An isoleucine on a strand of the target, a DUF4276 domain-containing protein from Pseudomonadota, offered a hydrophobic foothold to the CDR3 loop of the starting nanobody.

Target: MVKVGFIVEGDSEKVLIESAGFRKWASEQGIEICSPVINAKGGGNLLPHHIGPMLAQFERSQPQHIVILTDLEDAPNVEAVKTRVTTKHANLIFVAVKALEAWFLADTEAMQRWLKCTDFYESAPEQTPGMPWDWLKEVAKHHGARGPGTNKVIFAKKMCGALNYHFGRAAVHPACPSATAFHDGLRALVAPQS

Starting binder: QVQLVESGGGLVQPGGSLRLSCAASGFTLSDYDVNWYRQVPGQGLEWVTSIYDDGSTYYADSVKGRFTVSRDNPKSTVSLQMNSLKPEDTGVYYCMAFRLEYFTRLHWGQGTQVTVSS

Here is the predicted structure of the unmutated complex.
Amino acid sequence: MVKVGFIVEGDSEKVLIESAGFRKWASEQGIEICSPVINAKGGGNLLPHHIGPMLAQFERSQPQHIVILTDLEDAPNVEAVKTRVTTKHANLIFVAVKALEAWFLADTEAMQRWLKCTDFYESAPEQTPGMPWDWLKEVAKHHGARGPGTNKVIFAKKMCGALNYHFGRAAVHPACPSATAFHDGLRALVAPQS
Amino acid sequence: QVQLVESGGGLVQPGGSLRLSCAASGFTLSDYDVNWYRQVPGQGLEWVTSIYDDGSTYYADSVKGRFTVSRDNPKSTVSLQMNSLKPEDTGVYYCMAFRLEYFTRLHWGQGTQVTVSS
């Protein structure tokens, strides 16, 4: 098992990475997720001068790799986000496009459970009108369903809990390459080595 | 293997100064970022300062203006100059070397005791 520590942008990302479903998927790849998953409390805190305090939390778990997961938001591209974290080669920084909620939209099964329907499919999770959080509100209205509420973290807990969100389904969605990149990047950490 | 050894701790009166050293062997320190942490018994580690491989430095608010971190890459050392010491600066000081891009392991020193007491 390869031990991987995570620093994530916010509580919703932490919920996903710590979820039973994600831990099971990771274990099947040969990855052990170090505790705790570190919440940076916003992308603005993924800067060089904030990294030092965060790394102290890995003293006991001693990860072999540290992975950063953050959101694109309104940044012009993925590389711009990565460069804010470090000016060096950054193989282990992954960016959800446009935000984590796009990855929820990309899991058709979990979305259908949430909407209580059998015909939902989001064809462009990374190209929603506006932010994917706001798009979730519009999707719910279109289906006559209750919206996602006002708290992204509570919605993430629902998706990753009772709604059985599964990252592997998001990663194979043909229009969610940021989830695919995260999936493939994590799997590459366990690639055969001498 | 990477080895870090802290030194320079001791007993000092409030208002005094100490200079801690973190000596590295088994690697090229110039490629690594280095953090200093401190620990009071019964508490977790508190981040004190960082010095990155490009020489940029960052400090916790509690030590800004009093502490200065520096590196001497030819000697594979990092130093922490601590001035205007206060009783709340008492603790065990650790250095840690890391590379965010290619982390396979965080490398921790063994610690050096700093005691600020009348």

That residue, target I66, lay against binder F103 and L106. CDR2 met target P48, H49 and K88, while the framework covered a target helix from G52 to E59. Numbering is sequential along each chain, with no antibody scheme. All structures and effects on binding were computed predictions, not measurements.

## Mutant 1

Y52F, Y58V, E101Q and Y102V together ranked worse than the starting design, which remained the incumbent. Phenylalanine lacks the hydroxyl with which binder Y52 probably hydrogen-bonded to the target P48 backbone, and valine offers less surface than Y58 had laid against target P48 and H49. The mutant could not be placed reliably, so these losses are inferred.

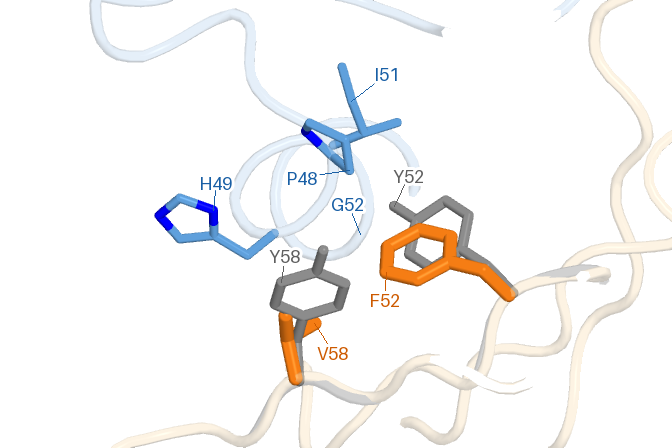
Y52F and Y58V are overlaid on the incumbent's pose, with old side chains gray, new ones orange and target P48 to G52 blue. Dashes in these pictures mark polar contacts in a single prediction; the description keeps to bonds found in a majority of the models.

## Mutant 2

L100V with T104N was expected to reduce affinity. Binder L100 had only grazed target I68 and V85, as T104 had target Q64. With the new arrangement uncertain, such faint contacts did not explain the decline.

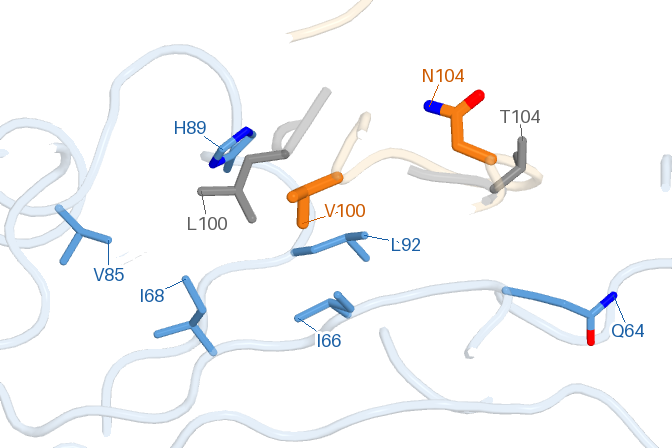
L100V and T104N appear with target Q64, I68 and V85.

## Mutant 3

Combining Y58E and R105F lowered the ranking and left the binding mode unclear. Glutamate put a charge where a ring had rested on target P48 and H49, a possible desolvation cost. Binder R105 had merely brushed target P63 and Q64.

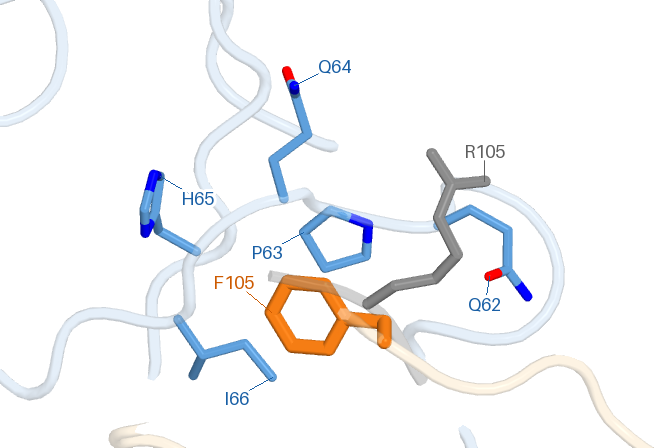
R105F is overlaid on the incumbent's pose beside target P63 and Q64.

## Mutant 4

Y58F plus F103L ranked worse. Binder F103 had leaned on target I66 and hydrogen-bonded through its backbone to target H65. Losing that ring or the Y58 hydroxyl may have mattered, but no dependable structure distinguished them.

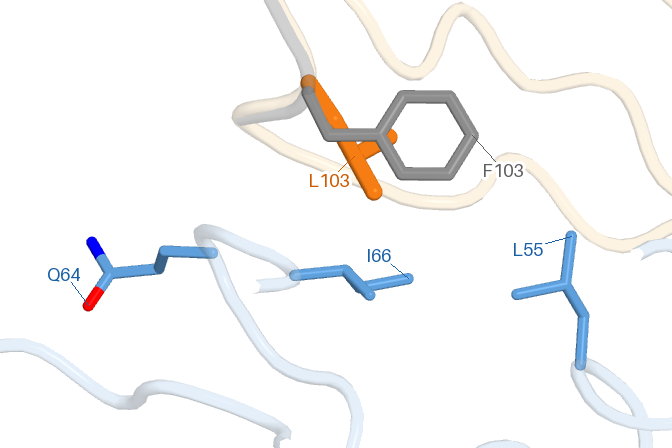
F103L is shown with target L55, Q64 and I66.

## Mutant 5

L100W, F103I and L106M were expected to enhance affinity, and this mutant became the incumbent. Where leucine had scarcely reached the target, W100 nestled against target I66, I68, T86, H89 and L92. It also hydrogen-bonded to the I66 backbone and, through its own backbone, to H89. Tryptophan's broad ring and NH donor plausibly suited a hydrophobic patch with an available carbonyl.

Binder I103 gave up F103's hold on target H65 and I66, while position 106 shifted from target I66 to F58. The mutations' individual contributions were not isolated.

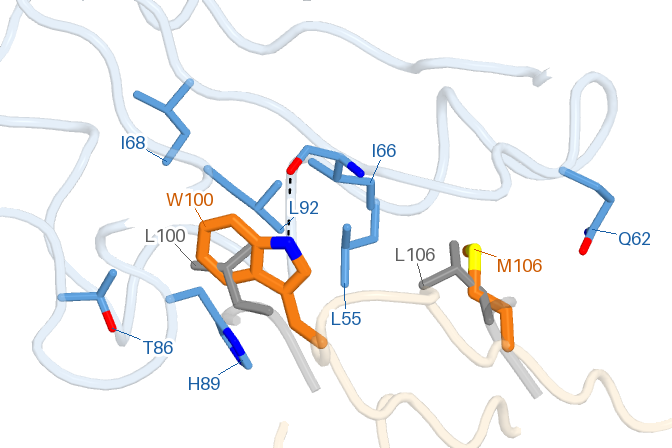
L100W and L106M appear with target L55, I66, I68 and L92.

## Mutant 6

With F98M and I103K, predicted affinity fell sharply. Binder F98 had covered target L55 and I66, which a flexible methionine may do less well, and lysine added charge near target Q64 and H65. No trustworthy pose was available to check either idea.

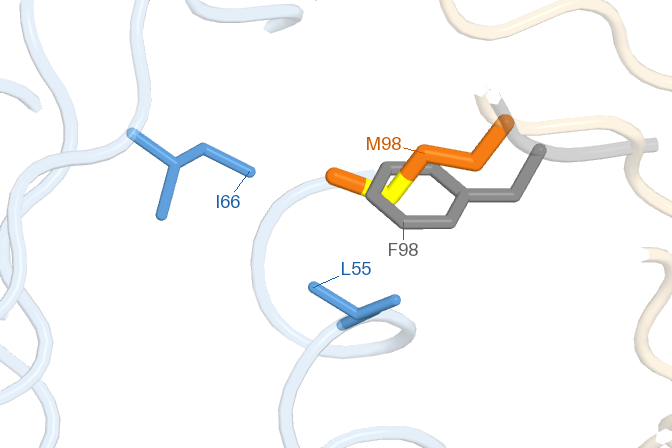
F98M is drawn beside target L55 and I66.

## Mutant 7

The D53S, E101Q and I103L mutant ranked far worse and had no settled orientation. In the incumbent, D53 lacked a steady partner, and E101 and I103 touched the target only lightly. The contacts left this large drop unexplained.

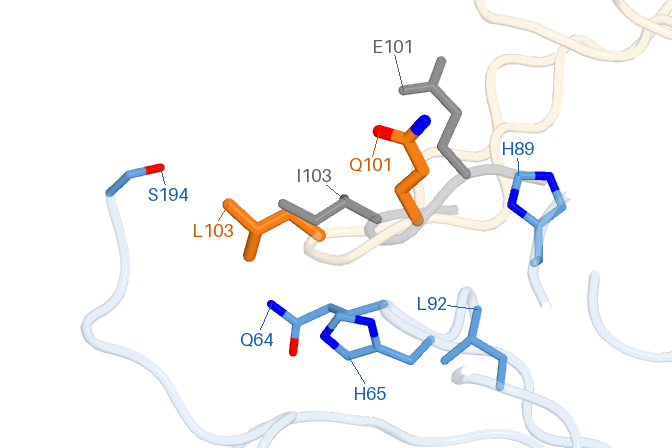
E101Q and I103L appear with target Q64, H65, H89 and L92.

## Mutant 8

D53L, Y58A and F98R were expected to reduce affinity greatly. Although the new geometry was uncertain, charged arginine seemed a poor substitute for a ring lying on hydrophobic target L55 and I66. Alanine also removed the ring that had met target H49.

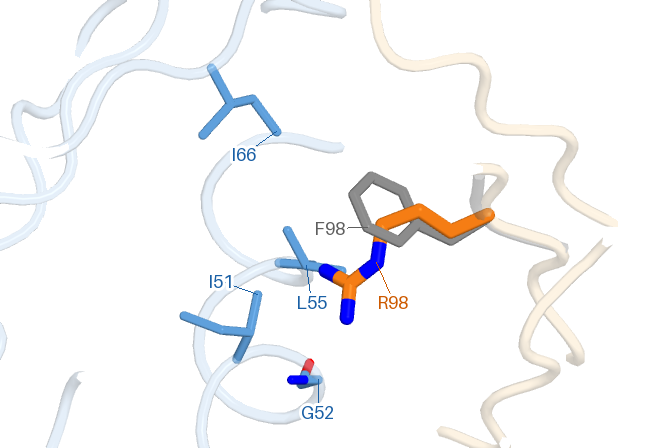
F98R is overlaid on the incumbent's pose near target L55 and I66.

## Mutant 9

Introducing F98Y, W100L and M106L gave a far worse ranking, with no reliable pose. The reversions to leucine presumably sacrificed W100's side-chain hydrogen bond and broad packing, along with M106's contact with target F58. Tyrosine added a polar hydroxyl near target L55 and I66.

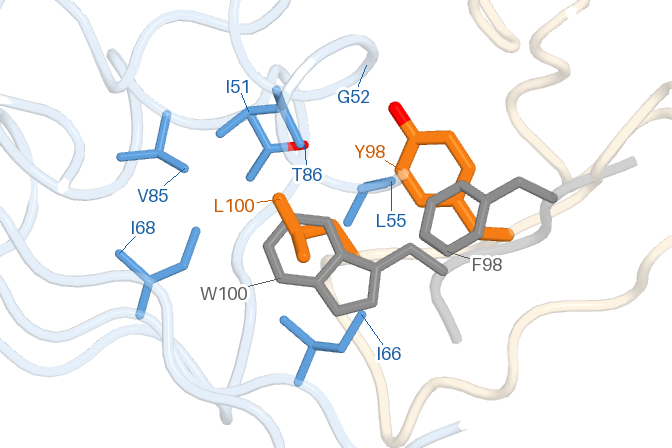
W100L and F98Y are shown with target L55, I66, I68 and T86.

## Mutant 10

E101G, Y102P, T104V and M106L ranked worse, and the complex was poorly defined. Binder Y102 and T104 had hydrogen-bonded along target Q64 to I66. Proline restricts the backbone and lacks an amide hydrogen, so it may have disrupted that pairing.

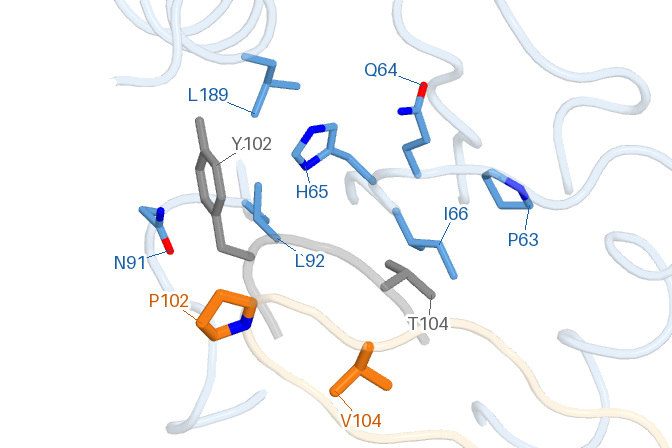
Y102P and T104V are overlaid on the incumbent's pose along target Q64 to I66.

## Mutant 11

Pairing Y58F with T104I was expected to reduce affinity substantially. Binder T104 had hydrogen-bonded to the backbones of target Q64 and I66. Bulkier isoleucine might have crowded this close approach, though the mutant's placement was too doubtful to tell.

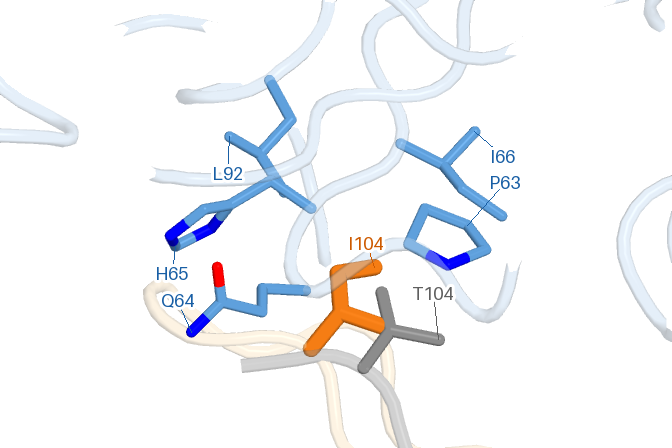
T104I appears beside target Q64, H65 and I66.

## Mutant 12

D53N, W100F, E101I and T104S ranked far worse, yielding no convincing complex. Phenylalanine is smaller than tryptophan and cannot donate its hydrogen bond to target I66, while serine lacks threonine's methyl group. Either could have loosened CDR3's grip.

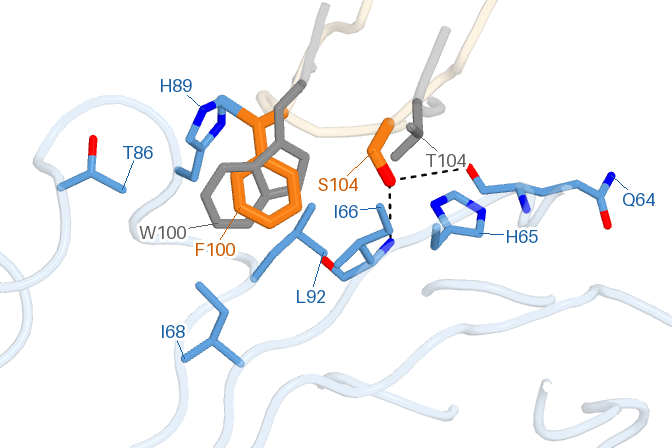
W100F and T104S are drawn with target Q64, I66, I68 and L92.

## Mutant 13

Y58G with T104V ranked better and replaced the incumbent. V104 kept the backbone pairing with target Q64, lost the hydrogen bond to target I66, and lay against Q64, H65 and I66. Valine, nonpolar but close to threonine in size, apparently fitted this stretch.

Glycine relinquished the contact with target H49, which gained hydrogen bonds from binder D54 and S56, perhaps because removing the ring made room. Binder F98 also reached target I51, while W100 stopped packing against target H89.

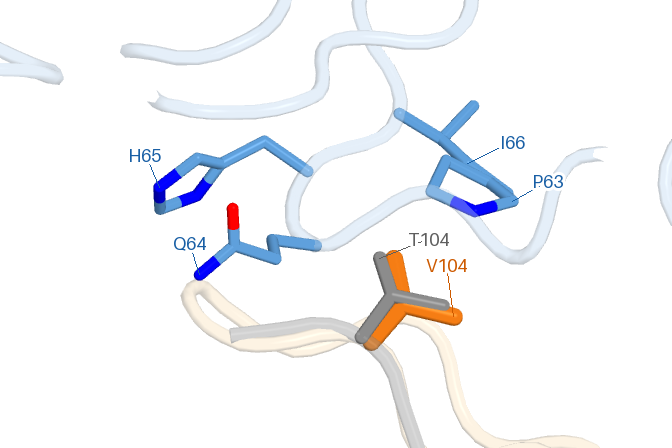
T104V is shown along target P63 to I66.

## Mutant 14

G58P, R99Q, E101G and Y102Q were expected to enhance affinity, and all were carried forward. Q102 retained the backbone hydrogen bond to target H65 and traded tyrosine's packing against target H65 and L189 for a hydrogen bond to target N91, a natural partner for an amide.

P58, Q99 and G101 made little or no contact but may have altered loop shape. Binder Y52 gained a hydrogen bond to the target G52 backbone.

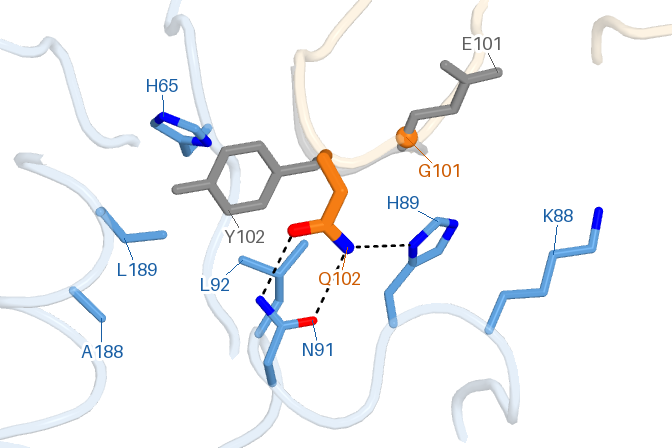
Y102Q and E101G appear with target H65, H89, N91 and L189.

## Mutant 15

S50L, P58G and V104I together ranked far worse. Leucine added bulk near target G52, and isoleucine enlarged a side chain already resting on target Q64 to I66. Crowding would agree with mutant 11, but remained conjecture without a firm pose.

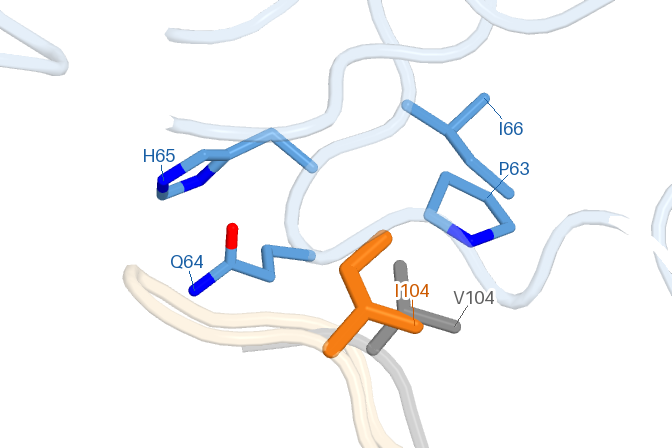
V104I is drawn beside target P63 to I66.

## Mutant 16

N35Q and Y52D brought a steep fall in expected affinity and no clear binding mode. Binder Y52 had rested on target H49 and hydrogen-bonded to the H49 and G52 backbones, which short, charged aspartate probably could not reproduce. Binder N35 had only skimmed target G52 and L55.

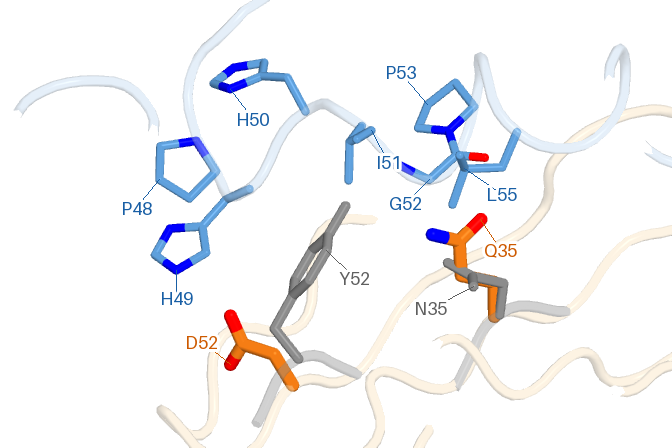
Y52D and N35Q are overlaid on the incumbent's pose near target H49, G52 and L55.

## Mutant 17

Y52L, W100I and I103L ranked worse. L52 met target P48 but lost tyrosine's hydrogen bonds. I100 lay against target H89, A90 and N91, no longer reaching I66 or I68, and binder D54 lost its hydrogen bond to target H49. New contacts, including L103 against target Q64 and H65, apparently did not compensate.

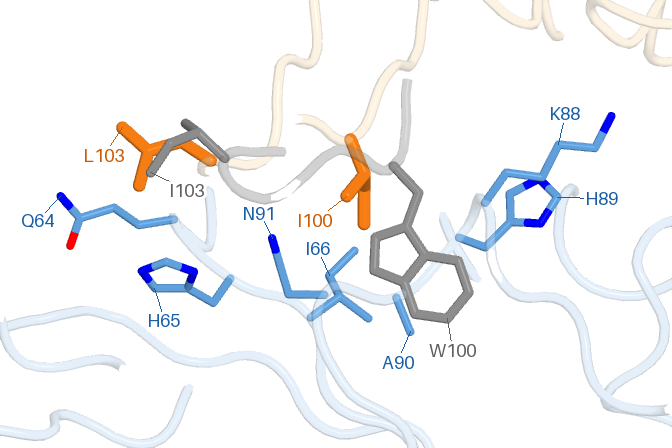
W100I and I103L appear with target Q64, H65, H89 and N91.

## What the target favored

Mutant 14 was the best design overall. It ranked far better than the start, with a moderately confident predicted interface, and carried Y58P, R99Q, L100W, E101G, Y102Q, F103I, T104V and L106M.

Final binder: QVQLVESGGGLVQPGGSLRLSCAASGFTLSDYDVNWYRQVPGQGLEWVTSIYDDGSTPYADSVKGRFTVSRDNPKSTVSLQMNSLKPEDTGVYYCMAFQWGQIVRMHWGQGTQVTVSS

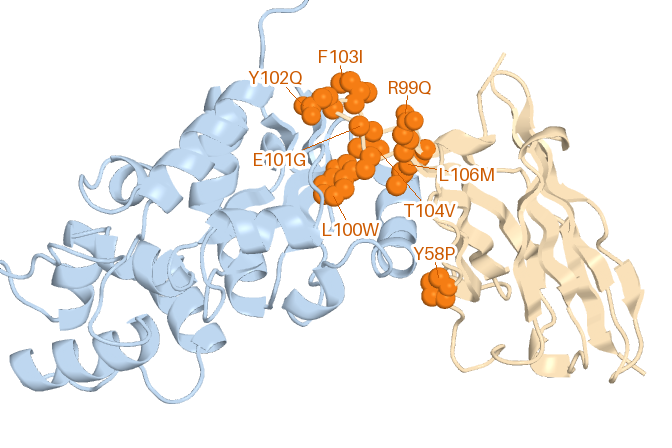
The final complex shows the target in pale blue, the binder in pale orange and mutated side chains as orange spheres.

The predictions favored a hydrophobic CDR3 secured by hydrogen bonds: tryptophan at 100 against target I66, I68 and L92, phenylalanine at 98 and methionine at 106 around target L55, compact valine at 104 along target Q64 to I66, and glutamine at 102 toward target H65 and N91. In CDR2, they favored aromatic Y52 and polar D54 and S56 around target H49, with no aromatic ring needed at 58. Framework Y37, L45, W47 and W108 covered the target helix but were never varied.

Because mutations always came in groups, the cautions are inferences. The predictions disfavored designs with smaller residues at binder position 100, replacements for Y52 or F98, proline at 102, or isoleucine at 104.